Mutations in a nanobody against an integrase zinc-binding domain

The surface that the nanobody covers is formed by helices, short strands and the loops between them, and it combines a hydrophobic patch with several acidic side chains. It belongs to an integrase zinc-binding domain-containing protein from Phytophthora cactorum. The structures and binding effects described here may be plausible, but all are computed and none is measured.

Target sequence: MAYRNDESLASLVRFLTAGKEAKSEWLSPRQRSRLHRYEWQDGLLYYRVEPHEPLRVVVPNDEDLKFDILQEAHDAPSSGHLGREKTFLSVSQAFWWTHMYKWVTLYVKTCETCQR

Starting nanobody: QVQLQESGGGLVQAGGSLRLSCAASGTISSLSPMGWYRQAPGKEREFVATILSGRFITYADSVKGRFTISRDNAKNTVYLQMNSLKPEDTAVYYCAVLDLMGGGTRYWGQGTQVTVSS

Predicted structure:
């Protein structure tokens, strides 16, 4: 459901889940050219930056969800409130979303513990 | 190493409800997806529901509107509330976690039997 509420991902998910009924007309040219990077498995959309690299979970356009992911990756006791670059590396190992580096940068800049 | 233990299965009449629980032992990030799968006799295991954080949830079409997945990260426990049960829901239900932050290994529980009589 969350993916279908994200206008940028809804048609892609429809295509990937339609099996033999999928129609390329549902996708923009840009989506079609990048289709090979995406995979649908067990209710989650995955993204591959390069062939044979580990899959990353695509995060839909849900600000609260992205915030939760950043909070766990940065604020958790095991994470130690890492700087911007290390937080980005940690999140990017498992997740993918548009403008992720910008999101990480903003989160780290506004983190109360890291302000001092 | 992650170990998963399901509970809450049993025999129930059609139209009834059951709540499954799955407790995880070991270190699991709250960012790791947890979910439920099921396998009926003679059939392949099929996806039922997945949860990542309390706000990213997906269901198989066959269970939408009847099943609700939830998660208590403090207890490393995932739940499946199954309402309006049908005989076709009869299966062994498995809990799974995808240790996404720890290299992508998927861990499985032992399963709990759910039997729905007509």
């Amino acid at each position: 459901m969350a993916y279908r509420n994200d206008e940028s991902l809804a048609s892609l998910v429809r295509f990937l889940t339609a099996g033999k009924e999928a129609k390329s007309e549902w996708l923009s040219p840009r989506q079609r050219s990048r289709l090979h990077r995406y995979e649908w498995q067990d209710g989650l959309l995955y993204y591959r930056v390069e062939p044979h690299e580990p899959l990353r979970v695509v995060v839909p356009n849900d600000e609260d969800l992205k915030f939760d992911i950043l909070q766990e990756a940065h604020d958790a006791p095991s994470s130690g409130h890492l700087g911007r670059e290390k937080t980005f590396l940690s999140v990017s190992q498992a997740f993918w979303w548009t403008h992720m580096y910008k999101w990480v940068t903003l989160y780290v800049k506004t983190c109360e513990t890291c302000q001092r | 190493q992650v170990q998963l233990q399901e509970s809450g299965g049993g025999l129930v009449q059609a139209g009834g409800s059951l709540r499954l629980s799955c407790a995880a032992s070991g270190t699991i990030s709250s960012l790791s997806p947890m979910g439920w799968y099921r396998q009926a006799p003679g059939k392949e295991r099929e996806f039922v529901a997945t949860i990542l954080s309390g706000r990213f949830i997906t269901y198989a079409d066959s269970v939408k509107g009847r099943f609700t997945i939830s998660r208590d990260n403090a207890k490393n426990t995932v739940y499946l509330q199954m309402n309006s049960l049908k005989p076709e829901d009869t299966a062994v239900y498995y809990c799974a976690v995808l240790d996404l932050m720890g290299g992508g290994t998927r861990y499985w529980g032992q399963g709990t039997q759910v039997t729905v009589s007509s």

Residues are numbered sequentially along each chain, without an antibody numbering scheme. In the starting model, the binder's Leu31, Pro33, Phe56 and Leu100 cover the hydrophobic patch, which includes the target's Leu44, Val57, Leu65, Ile69 and Phe95. The binder's Tyr37 and Arg106 engage the target's Asp42, while its Arg55 pairs with Asp64 and Asp68. All mutations are in the nanobody, and each design is compared with the baseline, the best design up to that point.

The first design has serine in place of Leu98 in CDR3, and the mutation is predicted to be tolerated. Leucine rests against the target's Tyr46, whereas serine makes no lasting contact, which suggests that this packing contributes little. The starting sequence remains the baseline.

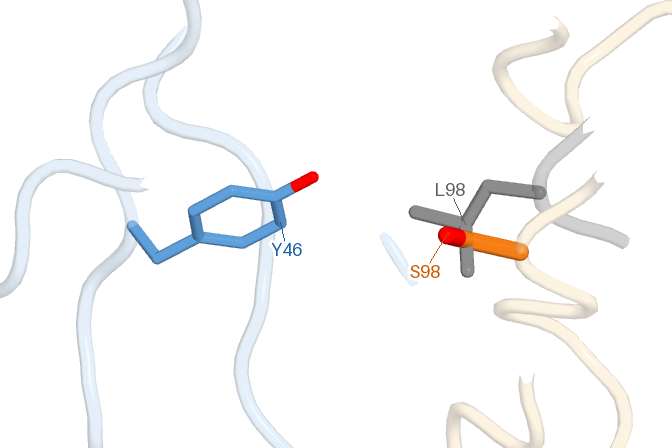
Serine in place of Leu98 near the target's Tyr46, with the old side chain in gray, the new one in orange and target residues in blue. Throughout, dashed lines are the polar contacts of just the one model drawn; the text follows the consensus of the predictions, so the two can differ.

Threonine in place of Ser29, valine in place of Thr50 and serine in place of Met101 together leave predicted binding about the same, and are not retained. In CDR2, valine gives up threonine's hydrogen bond to the backbone of the target's Asp42 but lies against Gly43 and Leu44, so a nonpolar group of similar size seems acceptable. Thr29 moves closer to the target's Glu72, and position 101 stays marginal.

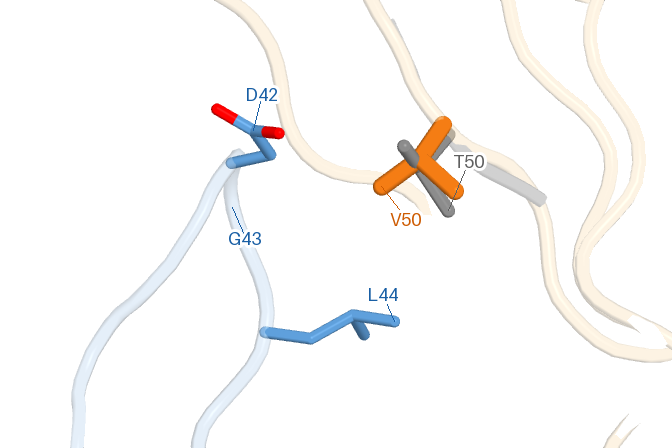
Valine in place of Thr50, with the target's Asp42, Gly43 and Leu44.

With histidine in place of Leu52, tyrosine in place of Ser53 and aspartate in place of Arg55, all in CDR2, the nanobody is expected to be a much weaker binder. No reliable pose emerges. Aspartate would bring a negative charge to where arginine pairs with the target's Asp64 and Asp68, making repulsion a reasonable explanation, though the other mutations may contribute.

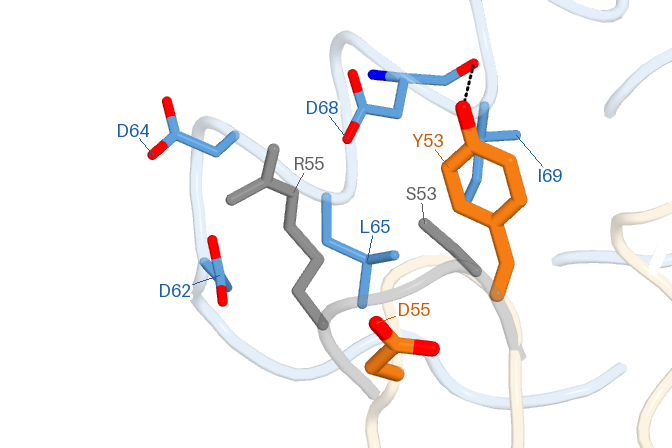
Aspartate in place of Arg55 and tyrosine in place of Ser53, near the target's Asp62, Asp64, Leu65 and Asp68.

A design with lysine in place of Ser30, serine in place of Leu31 and tyrosine in place of Leu52 is predicted to bind more weakly. In CDR1, Lys30 loses the hydrogen bond to the target's Glu72. Ser31 forms one, but abandons leucine's packing against Ile69 and Phe95. Tyr52 reaches the target's Leu44, Val57 and Leu65, apparently without making up for the hydrophobic cover lost.

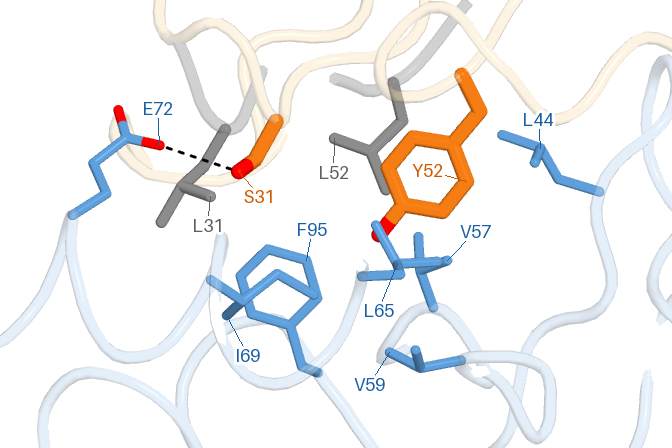
Serine in place of Leu31 and tyrosine in place of Leu52, with the target's Leu44, Val57, Leu65, Ile69, Glu72 and Phe95.

The combination of serine in place of Ile57, phenylalanine in place of Leu98 and threonine in place of Met101 is predicted to be damaging. Phe98 meets the target's Tyr46 just as leucine does, and the other two positions have little contact before or after. The contacts therefore offer no clear explanation.

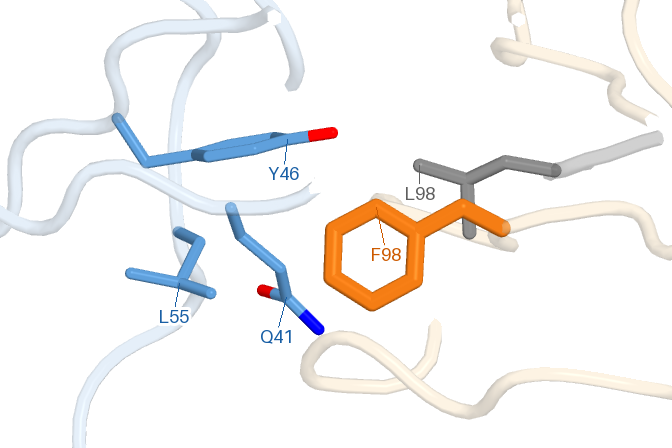
Phenylalanine in place of Leu98, beside the target's Gln41, Tyr46 and Leu55.

Phenylalanine in place of Leu31, asparagine in place of Leu52 and tryptophan in place of Leu98 give a design that is predicted to bind far more weakly. The complex cannot be modelled with confidence. Larger rings may crowd the sites by the target's Ile69 and Tyr46, and asparagine puts a polar group near Val57 and Phe95, but these possibilities cannot be separated.

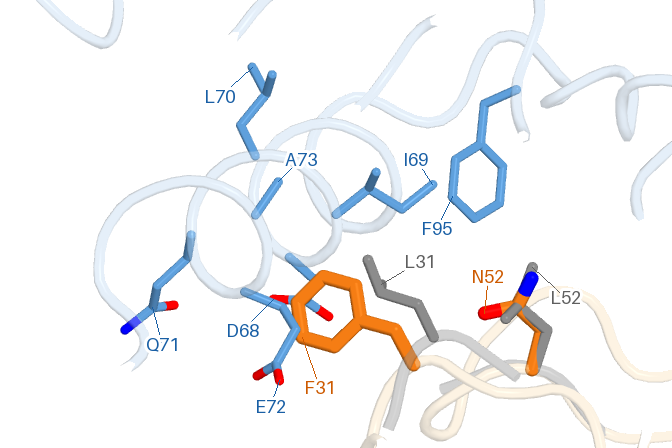
Phenylalanine in place of Leu31 and asparagine in place of Leu52, laid onto the earlier design's pose near the target's Ile69, Glu72 and Phe95.

The next design carries serine in place of Thr58, phenylalanine in place of Met101 and arginine in place of Gly103, and is expected to be a stronger binder. In CDR3, methionine only grazes the target, whereas the phenylalanine ring settles against the helical residues Gln93 and Ala94. Ser58 preserves the hydrogen bond to the backbone of the target's Gly43, and Arg103 finds no stable partner in this model. The ring is a plausible source of the gain, although it is not tested alone. All three mutations enter the baseline.

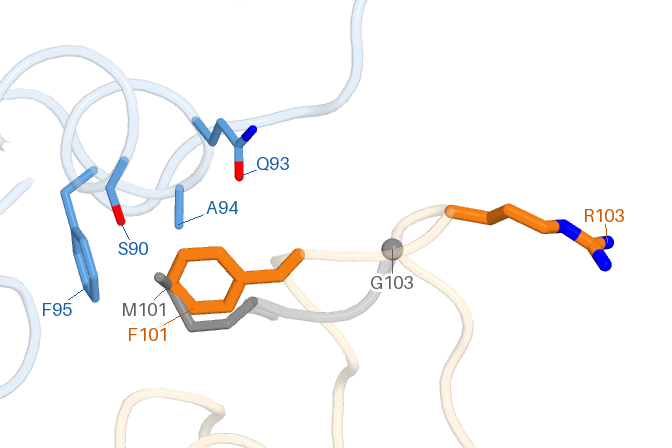
Phenylalanine in place of Met101 and arginine in place of Gly103, with the target's Ser90, Gln93, Ala94 and Phe95.

Tyrosine in place of Phe101 is predicted to be tolerated, with no clear gain. The ring stays on the target's Gln93 and Ala94 and adds a hydrogen bond to the backbone of Ser90, while the binder's Leu31 slips away from the target's Ala73. The new bond may do little more than repay the hydroxyl's loss of water. Phenylalanine stays.

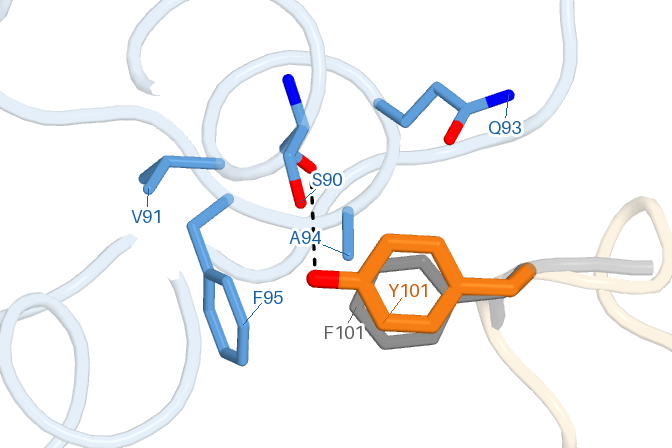
Tyrosine in place of Phe101, with the target's Ser90, Gln93 and Ala94.

Introducing glycine in place of Leu31, valine in place of Pro33 and arginine in place of Phe101 is predicted to be damaging. Glycine has no side chain to cover the target's Ile69, Ala73 and Phe95, and arginine exchanges ring packing for a hydrogen bond to Gln93. Val33 keeps proline's contact with the target's Leu44, but the binder's Leu100 loses Phe95. Reduced hydrophobic burial is the likely common cost.

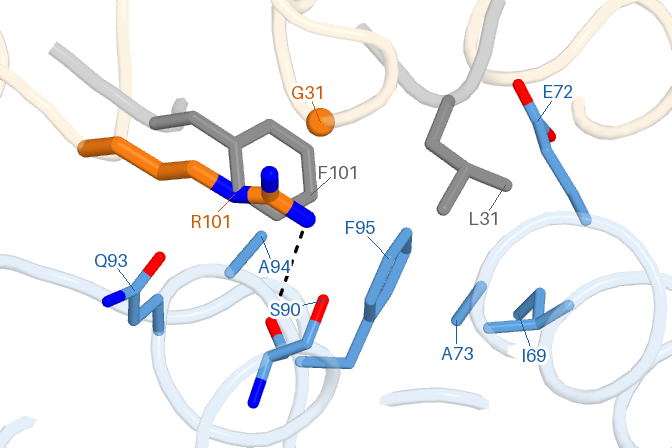
Arginine in place of Phe101 and glycine in place of Leu31, with the target's Ile69, Ala73, Gln93, Ala94 and Phe95.

With tyrosine in place of Leu31, tryptophan in place of Phe56 and leucine in place of Ile57, the design is expected to be a weaker binder. Trp56 extends to the target's Val57 and Val59, while Tyr31 leaves Ala73 and Phe95 for Leu65 and Asp68. Leu57 stays clear of the target, and the binder's Ser58 loses its hydrogen bond. The larger rings may gain their contacts by unseating their neighbours.

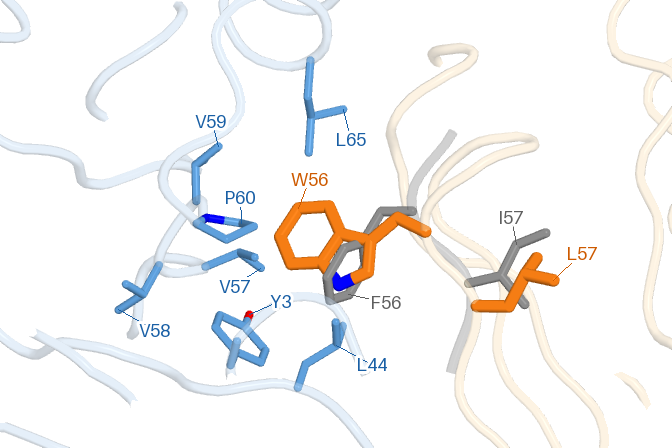
Tryptophan in place of Phe56 and leucine in place of Ile57, with the target's Tyr3, Leu44, Val57, Val59, Pro60 and Leu65.

Leucine in place of Phe56, on its own, is predicted to be advantageous. This CDR2 side chain gives up the target's Ala2 but still occupies the site formed by Tyr3, Leu44, Pro60 and Leu65, and the binder's Thr50 now lies against the target's Gly43. A smaller, branched side chain appears to fit better than a ring. Leu56 joins the baseline.

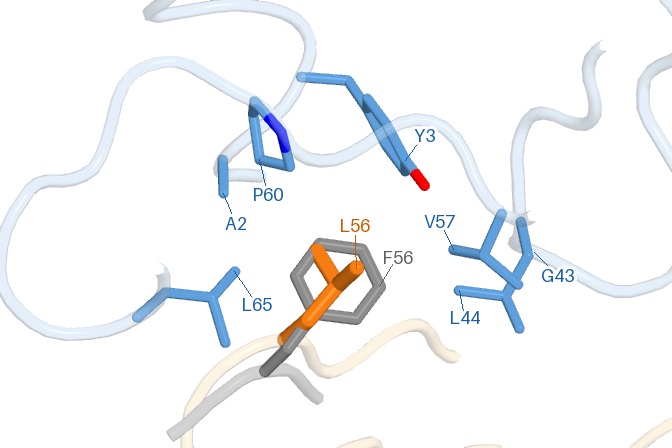
Leucine in place of Phe56, with the target's Tyr3, Leu44, Pro60 and Leu65.

A design with leucine in place of Pro33, phenylalanine in place of Leu56 and asparagine in place of Ser58 is predicted to bind much more weakly. Positions 33 and 56 keep their partners, but Asn58 lacks the hydrogen bond to the target's Gly43, and the binder's Thr50 loses Gly43 and Leu44. The binder's Lys64 also approaches the like charge of the target's Arg4. Undoing the previous gain probably explains part of the drop, and a poorer fit around the target's Gly43 may add to it.

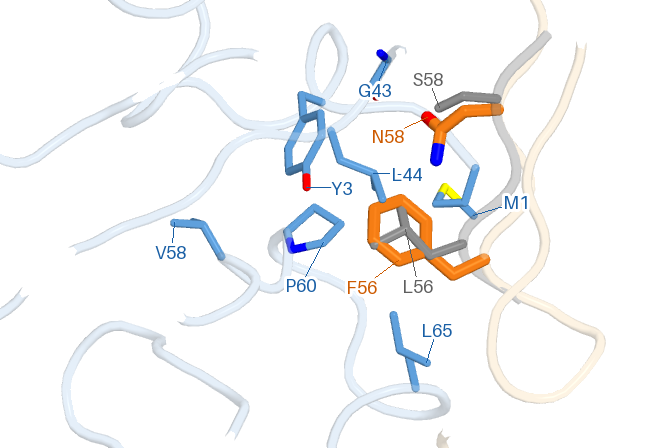
Phenylalanine in place of Leu56 and asparagine in place of Ser58, with the target's Tyr3, Gly43, Leu44, Pro60 and Leu65.

The single mutation to arginine in place of Thr50 is predicted to be damaging. Arginine forms a hydrogen bond to the backbone of the target's Gln41 and lies along Asp42 and Leu44. However, the binder's Arg106 loses its salt bridge to Asp42, and its framework residue Phe47 loses Gly43. Despite the nearby acid, a long cation seems to disturb a site that accommodates threonine or valine.

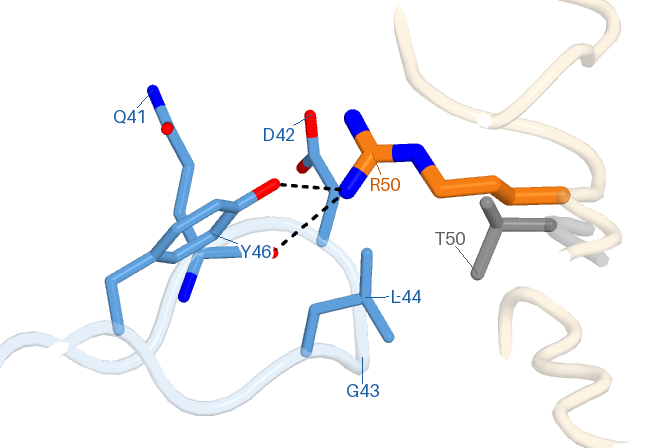
Arginine in place of Thr50, with the target's Gln41, Asp42, Gly43 and Leu44.

Methionine in place of Leu52, tryptophan in place of Ser53 and tyrosine in place of Leu56 are together expected to make a weaker binder. The pose shifts as Trp53 takes over much of the hydrophobic patch, and Tyr56 moves out to the target's Ala2 and Asp62. The binder's Leu31 and Met52 both end up away from the target's Phe95. The extensive tryptophan contacts seem to come at the expense of the existing fit.

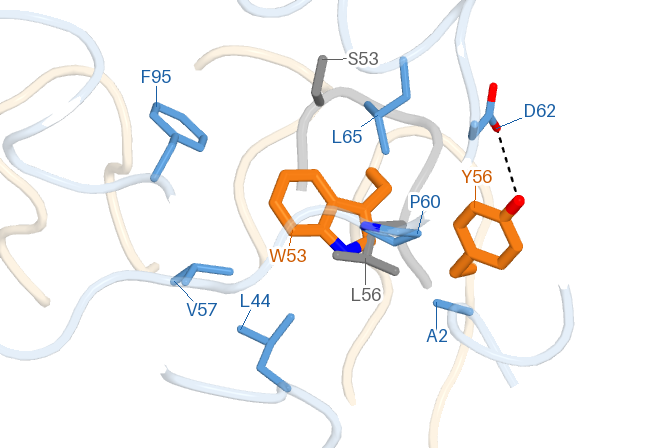
Tryptophan in place of Ser53 and tyrosine in place of Leu56, with the target's Ala2, Leu44, Val57, Asp62, Leu65 and Phe95.

With glycine in place of Ser30, arginine in place of Ser53 and valine in place of Leu98, the nanobody is predicted to bind more tightly. Where Ser53 only skims the target, arginine lies along Leu65 and forms salt bridges to the helical residues Asp68 and Glu72. The binder's Arg55 releases Asp68, Gly30 gives up the hydrogen bond to Glu72, and Val98 draws back from the target's Tyr46. The new charge pairing probably outweighs these losses, though it is not isolated. This design becomes the baseline.

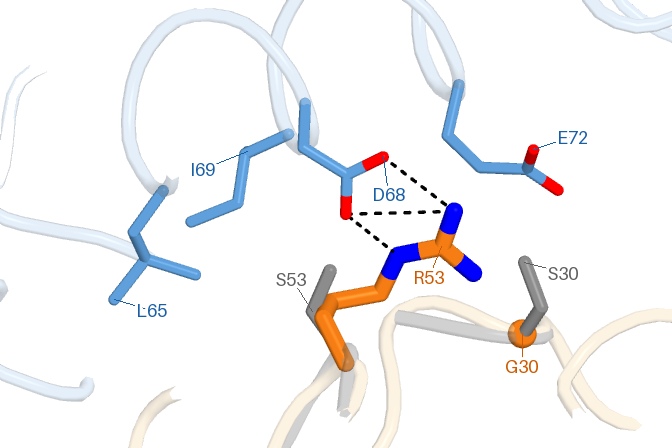
Arginine in place of Ser53 and glycine in place of Ser30, with the target's Leu65, Asp68, Ile69 and Glu72.

Valine in place of Leu100 is predicted to be tolerated, but is not adopted. The shorter CDR3 side chain keeps the target's Ala94 while losing Val57 and Phe95, and the binder's Leu56 loses Leu65. The contacts do not explain why these losses cost so little.

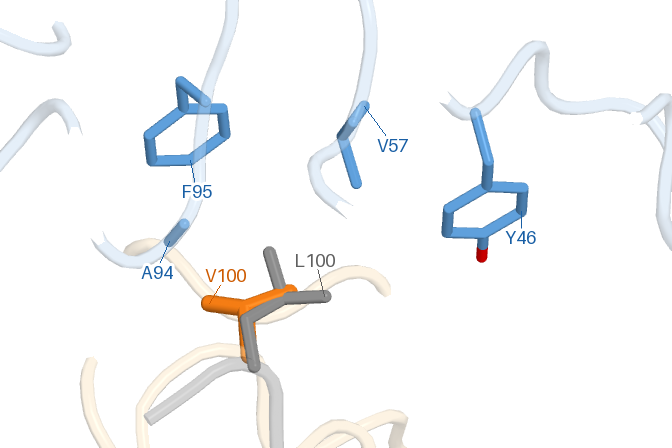
Valine in place of Leu100, with the target's Tyr46, Val57, Ala94 and Phe95.

The best design overall carries Gly30, Arg53, Leu56, Ser58, Val98, Phe101 and Arg103. It is expected to be a much stronger binder than the starting nanobody, and its interface is modelled with confidence. In this model the binder's Arg103 rests against the target's Pro54.

Final nanobody: QVQLQESGGGLVQAGGSLRLSCAASGTISGLSPMGWYRQAPGKEREFVATILRGRLISYADSVKGRFTISRDNAKNTVYLQMNSLKPEDTAVYYCAVVDLFGRGTRYWGQGTQVTVSS

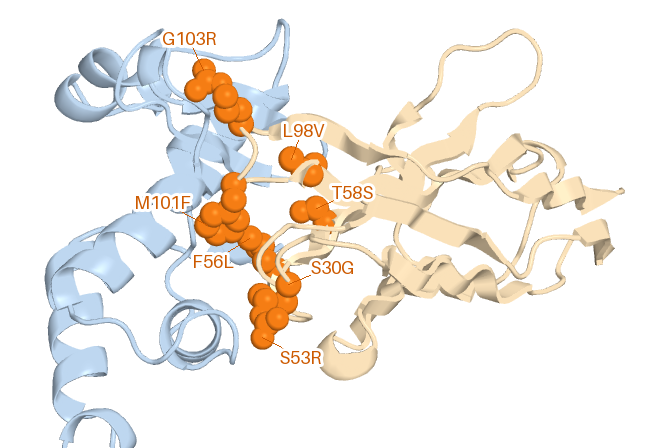
The whole final complex, with the target in pale blue, the binder in pale orange and the side chains that differ from the start as orange spheres.

The predictions favor a binder that covers this target's hydrophobic patch with medium-sized aliphatic side chains. The clearest case is Leu56, set among the target's Tyr3, Leu44, Pro60 and Leu65. The binder's Leu31 and Leu52, near the target's Phe95, also seem worth keeping, although they are only ever replaced alongside other mutations. Position 100 accepts leucine or valine, position 98 can be small, and phenylalanine or tyrosine at 101 suits the target's Gln93 and Ala94.

Around that patch, the favored arrangement meets acids with arginines: the binder's Arg53 with the target's Asp68 and Glu72, Arg55 with Asp62 and Asp64, and Arg106 with Asp42. Near the target's Gly43, the binder does best with a compact residue at 50 and a small hydroxyl side chain at 58, supported by the framework's Tyr37 and Phe47. The predictions argue against arginine at 50 and aromatic rings at 56 and, less directly, against an acid at 55, loss of the leucine side chain at 31, and bulky rings at 31, 52, 53 or 98.